Student: What is the target, and where does the binder sit?

Tutor: It is a macro domain-containing protein from Phascolarctobacterium. A 78-residue minibinder lays its strands across a site formed by helices and neighbouring loops. All structures and binding effects here are computed, not measured.

Student: The target sequence is: MEYLVIKNNITEIKCDAVVNSANQHLIKGSGICKSIYESAGEAELDKYLECADGLVEGECIATPGFNLPAKYIFHVLTPKYYIKNDINIEKFSQCYASILQAAEYYRCETIAIPCIGTGHHGWPLDLSSNIAIDTLYWIINADESRFSFLKQVIFSCPDWQHYLTYKGLINSRKL

The starting binder is: MEELKERLVEESKERAKELVKDYKDPKVKGGKAYEVNGKYYVIMLPLYGEKSKATLILFTYKIDGDDVRLLEPKIMER

The two are predicted to dock like this:
């Protein structure tokens, strides 16, 4: 398995699937979601998703990429970091499990994942990056044959702080 | 602090065996403790078995001074 960290616009990456940090209602939002909707086609996405019931935290739903160079968009709802009477780490980790389940189902060779959780959802960068990389690694390596098509996971980072954090973790884990 | 994390990881590995007793020859490779807002340790354990499915088990421990309390464990199966 190859892990790449890049500082590129995720909407421009040619790959089998890109991950959208979606909202609960599966509509055009802000940040990465806005960029994905505008580049893929808001009208096409809205029509495709018109009968969907929305997302639950940690769940993933796939759509065509439409006008993106990616074949698919994996829409994932990230939990907020807020730790009231429960720990959201399980639901956050579930996002990556759901992404990998979709990648297996669609026989993806290359997927691109944004730096999930550090924006509007309030996750500390050090915590979210460690969970992201640990969860992906553990699920992929649990059964070497399960992900026979998946060759490359790309982390698409919005700035140098995220890039250096993700890159540093990939290097320190010798991935 | 590091002693507590290591102890909780080992204790969580033993607890995990009971939760997945139906797995054929389950194995733990890795595992990590995450400190959350100074009040919790979350132990995330990858559990491997012959059935080719990944299982991640989360043990959440609430830290209140010297008191360490295990909350309800959570299992993620694939």
């Amino acid at each position: 398995m190859e892990y790449l960290v890049i500082k590129n616009n995720i909407t421009e990456i040619k790959c089998d699937a890109v991950v959208n940090s979606a909202n609960q209602h599966l509509i055009k939002g802000s940040g990465i979601c806005k960029s994905i909707y505008e580049s893929a086609g808001e009208a096409e996405l809205d029509k495709y998703l018109e009968c969907a019931d929305g997302l639950v935290e940690g769940e993933c739903i796939a759509t065509p990429g439409f006008n993106l160079p990616a074949k698919y968009i994996f829409h994932v709802l990230t939990p907020k970091y807020y730790i009231k009477n429960d720990i959201n780490i399980e639901k956050f980790s579930q996002c990556y499990a759901s992404i990998l389940q979709a990648a297996e189902y669609y026989r993806c060779e290359t997927i691109a994942i944004p730096c999930i959780g550090t924006g509007h959802h309030g996750w500390p960068l050090d915590l979210s990056s460690n969970i992201a990389i640990d969860t992906l690694y553990w699920i992929i390596n649990a059964d070497e044959s399960r992900f026979s098509f998946l060759k490359q996971v790309i982390f698409s980072c919005p700035d140098w702080q995220h890039y250096l954090t993700y890159k540093g973790l990939i290097n320190s884990r010798k991935l | 602090m590091e002693e507590l994390k290591e102890r909780l990881v080992e204790e969580s590995k033993e607890r995990a065996k009971e939760l997945v007793k139906d797995y054929k020859d389950p194995k733990v490779k890795g595992g990590k403790a995450y400190e959350v807002n100074g009040k919790y340790y979350v132990i995330m354990l990858p559990l491997y078995g012959e059935k080719s499915k990944a299982t991640l088990i989360l043990f959440t421990y609430k830290i209140d001074g010297d008191d360490v309390r295990l909350l309800e464990p959570k299992i993620m199966e694939r």

What does K32Y+K74Y do to the binder?

Tutor: Binder Lys32 salt-bridges target Asp134, hydrogen-bonds to Asn130 and touches Trp138, while binder Lys74 rests on target Glu90. The variant ranks far worse, with no reliable placement. Losing the salt bridge may matter, but either mutation could be responsible.

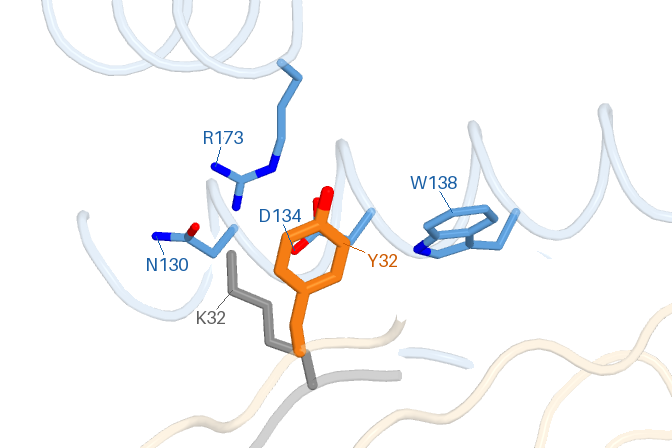
K32Y near target Asn130, Asp134 and Trp138, with the old side chain gray, the new orange and target residues blue. Dashes in these pictures mark polar contacts in a single prediction; the text goes by what most predictions agree on, which may be fewer bonds.

Student: And M44Y+K74N?

Tutor: Met44 lies against target Trp138, and Lys74 against Glu90. This is far inferior by the score. No dependable complex emerges; perhaps tyrosine fits poorly where flexible methionine sits.

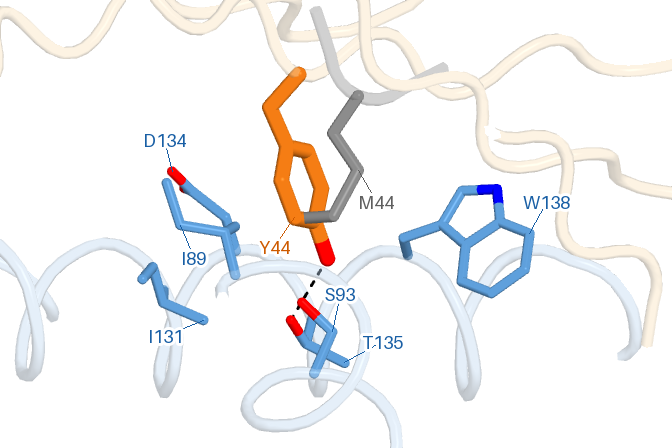
M44Y near target Ile131, Thr135 and Trp138.

Student: What about Y40T+K74M?

Tutor: Tyr40 covers target Ile83 and Ile87; Lys74 meets Glu90. The design ranks worse. Met74 touches target Glu90 and Gln94, but Thr40 makes no lasting contact. The lost hydrophobic cover may outweigh salt bridges gained elsewhere.

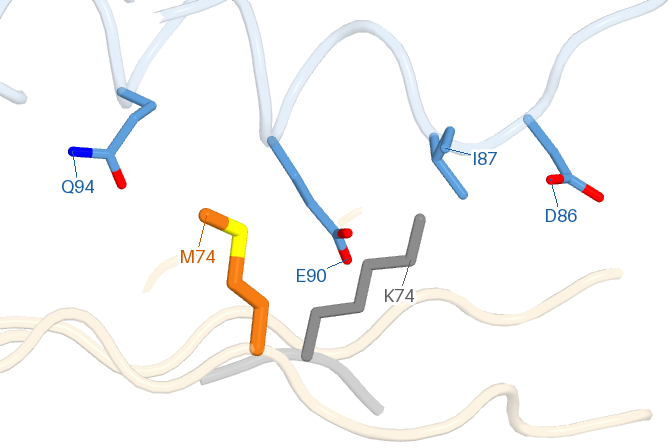
K74M near target Glu90 and Gln94.

Student: How does Y34L+M44N+R78M fare?

Tutor: Tyr34 contacts target Leu127, Asn130 and Ile131 and hydrogen-bonds to Asp134. Met44 touches target Trp138, and Arg78 touches Gln101 and Arg146. A much weaker binder is expected. Its position is uncertain, so contacts cannot apportion the blame.

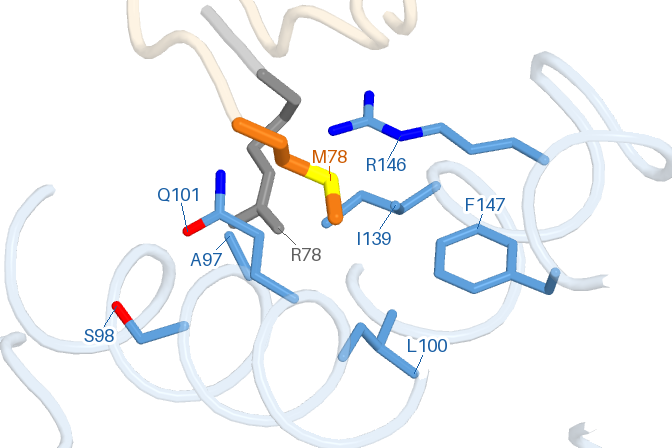
R78M near target Gln101 and Arg146.

Student: And P46W+S52H?

Tutor: Pro46 sits on target Trp138, and Ser52 hydrogen-bonds to target Asp143. The pair ranks worse. Trp46 reaches target Ser93, Thr135, Trp138 and Ile139, while His52 only grazes the surface. Binder Ala54 and Leu56 lose hydrophobic contacts, suggesting that the bulky ring displaces its neighbours.

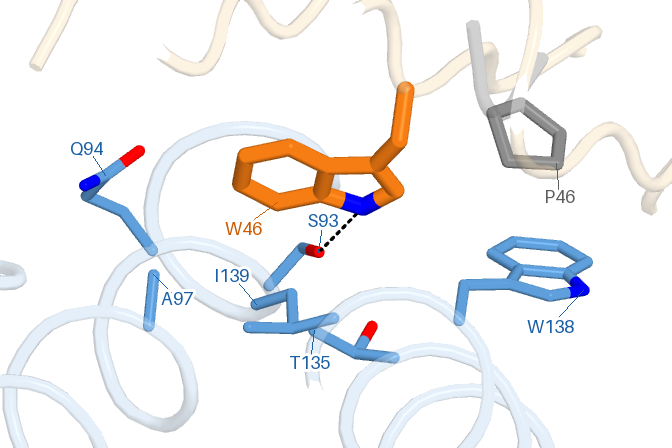
P46W near target Ser93, Trp138 and Ile139.

Student: What happens with M44V+K74F?

Tutor: These replace side chains touching target Trp138 and Glu90, respectively. The result ranks far worse and has no convincing placement. Valine may be too short, though phenylalanine could also contribute.

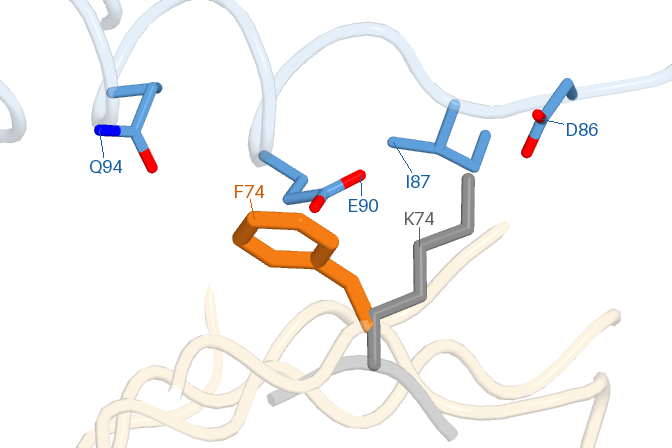
K74F overlaid on the earlier pose, near target Glu90 and Gln94.

Student: And M44R+A54L?

Tutor: Met44 contacts target Trp138, and Ala54 contacts Ile139. By the score, this is greatly inferior. The geometry is unresolved, but added charge or bulk might disrupt this hydrophobic patch.

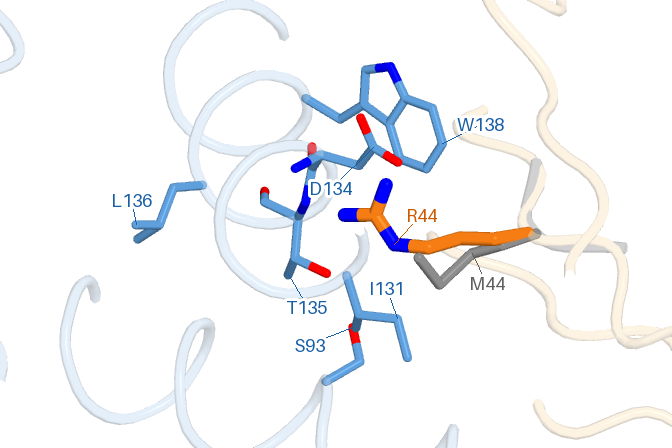
M44R overlaid on the earlier pose, near target Thr135 and Trp138.

Student: What about K29R+K32L?

Tutor: Loop residue Lys29 has no regular partner, whereas Lys32 pairs with target Asp134. Binding is predicted to be far weaker, with no trustworthy pose. Leucine's inability to pair with an acid is a plausible cause.

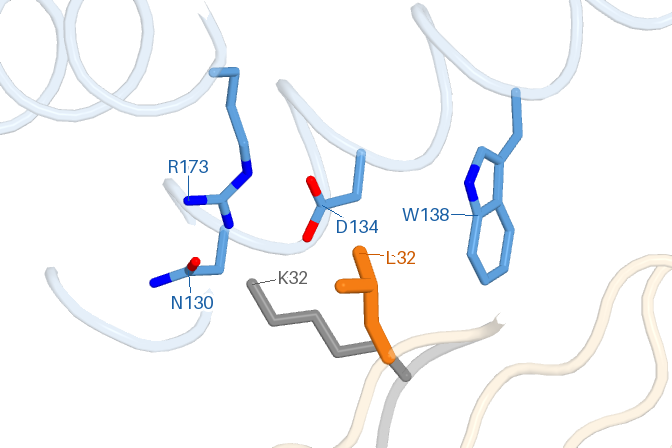
K32L near target Asp134 and Trp138.

Student: And S52N+L58F?

Tutor: Ser52 hydrogen-bonds to target Asp143, and Leu58 rests against target Ile89 and Glu90. This step ranks better and replaces the start as the current lead. Phe58 keeps both partners and adds target Ser93, while Asn52 has no persistent contact. Broader packing by the ring probably helps, although the mutations are not separated.

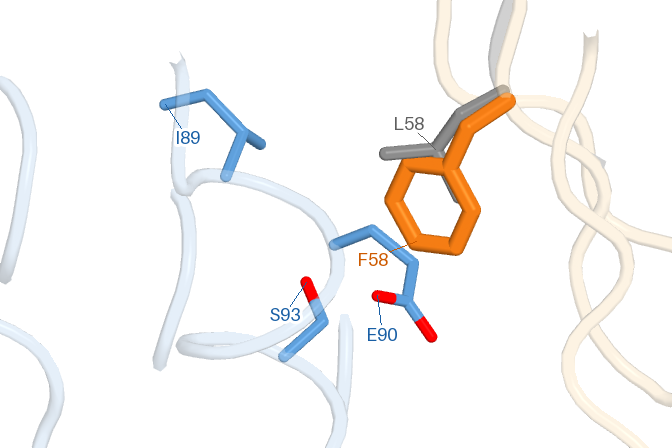
L58F near target Ile89, Glu90 and Ser93.

Student: How does L47M+E50R+M76I compare with that lead?

Tutor: Leu47 brushes target Ala142, Glu50 has no stable partner, and Met76 touches target Ser93, Gln94 and Ala97. The variant is superior by the score and becomes the current lead. Neither new loop residue holds a contact, and Ile76 keeps only Ser93 and Gln94. The benefit may be indirect: binder Lys74 gains a salt bridge to target Glu90, and binder Ala54 and Arg78 gain packing.

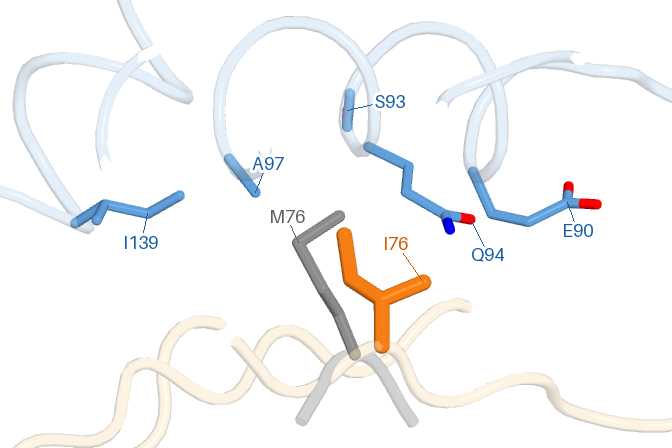
M76I near target Ser93, Gln94 and Ala97.

Student: And M44R+K62E+R78Q?

Tutor: Met44 touches target Trp138, and Lys62 lacks a regular partner. Arg78 now contacts target Gln94 and Ala97, with hydrogen bonds to Ser98 and Arg146. This ranks far worse and cannot be placed reliably. Losing Met44 is again a suspect, though never tested alone.

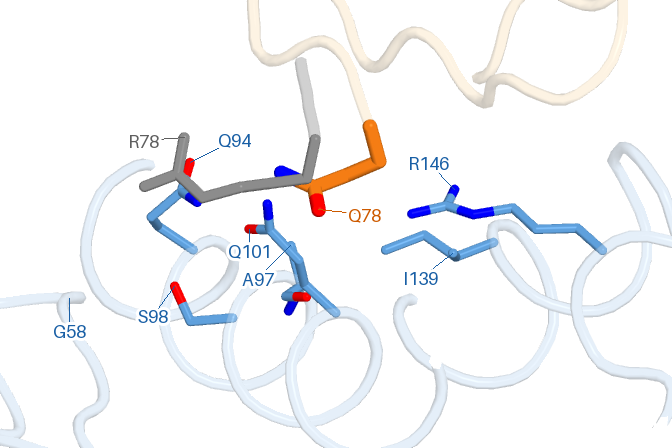
R78Q near target Gln94, Ser98 and Arg146.

Student: What does V42F+K62I+K74R do?

Tutor: Val42 touches target Ile89, Lys62 is unengaged, and Lys74 pairs with target Glu90. The design is expected to be a weaker binder. Phe42 adds target Ile87, Ile62 reaches Asp86, and Arg74 keeps the bridge while hydrogen-bonding to Ser93 and Gln94. However, the binder shifts and loses packing against target Tyr81, which may outweigh those gains.

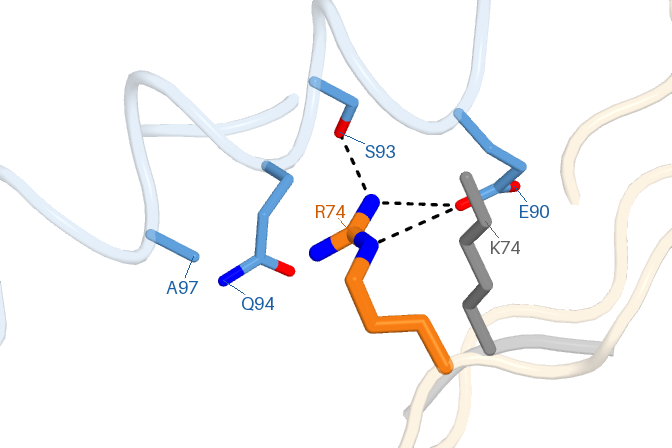
K74R near target Glu90, Ser93 and Gln94, with the old binder overlaid on the new pose.

Student: And Y34F+N37I+N52S?

Tutor: Tyr34, Asn37 and Asn52 hydrogen-bond to target Asp134, Tyr81 and Asp143, respectively, the last through the backbone. The combination is far inferior by the score, with no settled pose. Removing the tyrosine hydroxyl and the Asn37 amide may sacrifice bonds that orient the binder.

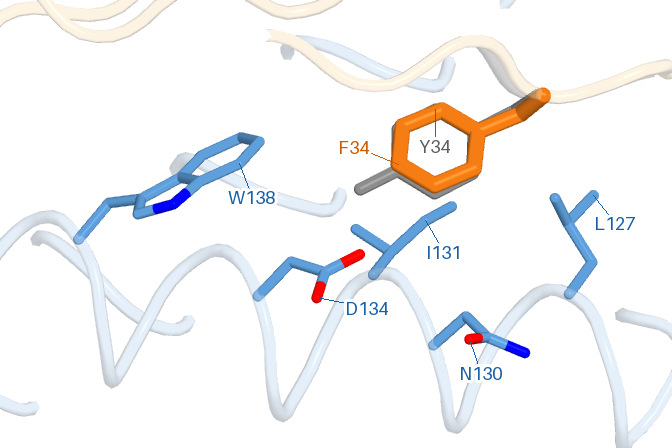
Y34F overlaid on the earlier pose, near target Ile131 and Asp134.

Student: What about Y34H+E35S?

Tutor: Tyr34 spans target Leu127, Asn130, Ile131 and Asp134, while Glu35 skims Leu127. This ranks far worse. His34 retains only Leu127, and Ser35 holds no contact. The smaller ring probably cannot supply tyrosine's packing and hydrogen bond.

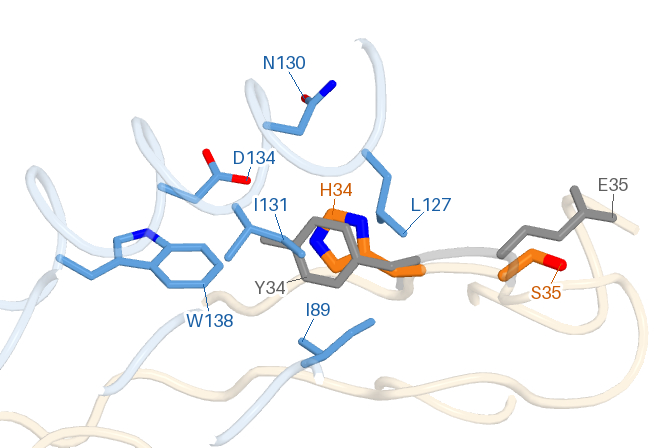
Y34H+E35S near target Leu127, Ile131 and Asp134.

Student: And K32T+V36W+K74M?

Tutor: The lysines bridge to target Asp134 and Glu90, and Val36 nestles among target Tyr81, Ile87 and Ile89. Much weaker binding is predicted. Without a credible pose, lost charge pairs and crowding by tryptophan remain guesses.

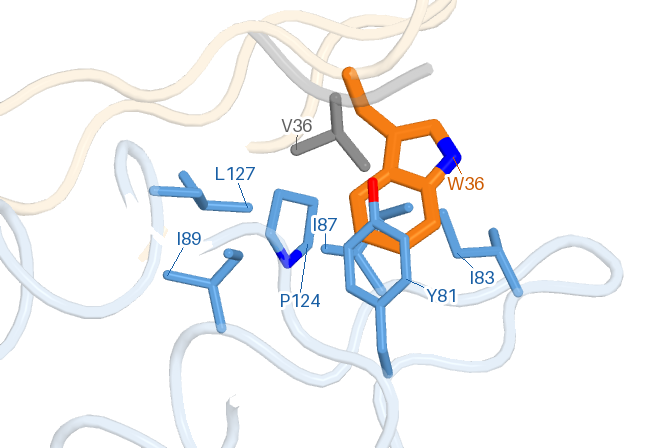
V36W overlaid on the earlier pose, near target Tyr81, Ile87 and Ile89.

Student: How does K32R+R78I fare?

Tutor: Lys32 engages target Asn130, Asp134 and Trp138; Arg78 engages target Gln94, Ala97, Ser98 and Arg146. This step ranks better and becomes the current lead. Arg32 loses Asn130 and Trp138 but preserves the Asp134 bridge. Ile78 lies against target Ala97, Gln101 and Ile139, keeping a backbone hydrogen bond to Arg146. Hydrophobic packing and less positive charge near Arg146 may help, but neither mutation is isolated.

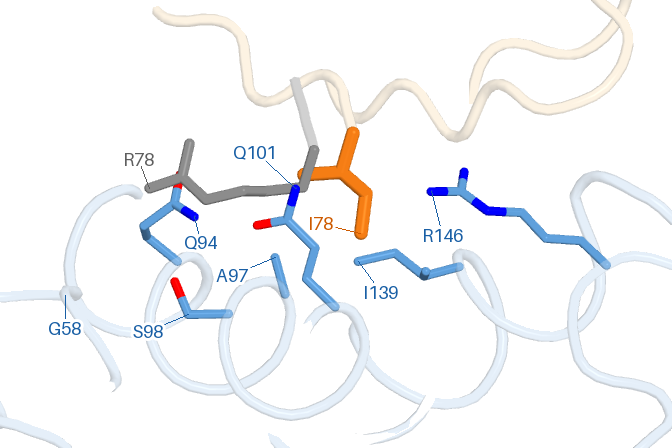
R78I near target Ala97, Gln101, Ile139 and Arg146.

Student: Which design is best overall?

Tutor: That one, carrying K32R+L47M+E50R+S52N+L58F+M76I+R78I. It ranks far better than the start, with a confidently predicted interface.

Its sequence is: MEELKERLVEESKERAKELVKDYKDPKVKGGRAYEVNGKYYVIMLPMYGRKNKATLIFFTYKIDGDDVRLLEPKIIEI

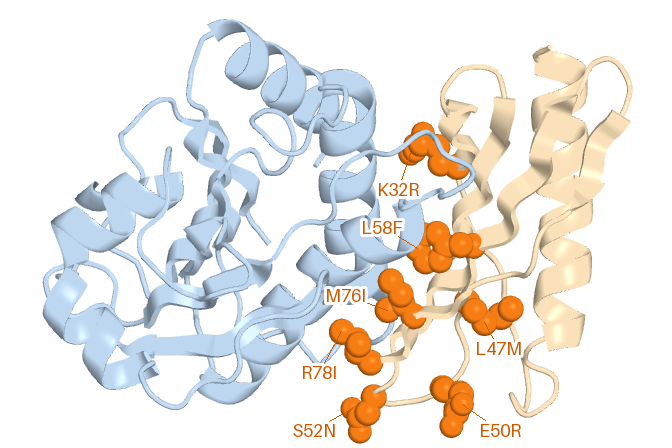
The final complex, with the target pale blue, the binder pale orange and side chains that differ from the start as orange spheres.

Student: So what does this target want from a binder?

Tutor: The predictions favor a hydrophobic sheet face with polar anchors. Target Asp134 is served by a positive side chain at binder position 32 and tyrosine at 34, and target Tyr81 by a hydrogen bond from binder Asn37. Binder Met44, Pro46, Ala54 and Leu56 cover the target's Trp138 and Ile139 patch, while binder Val36, Tyr40 and Val42 cover its Ile87 and Ile89 patch. The best design adds an aromatic ring at 58 and branched hydrophobic residues at 76 and 78.

The predictions disfavor replacing binder Met44 or Tyr34, neutralizing position 32, shrinking 40, or putting large rings at 36, 42 or 46, although each warning rests on combined mutations. Extra contacts seem less valuable when they disturb packing already in place.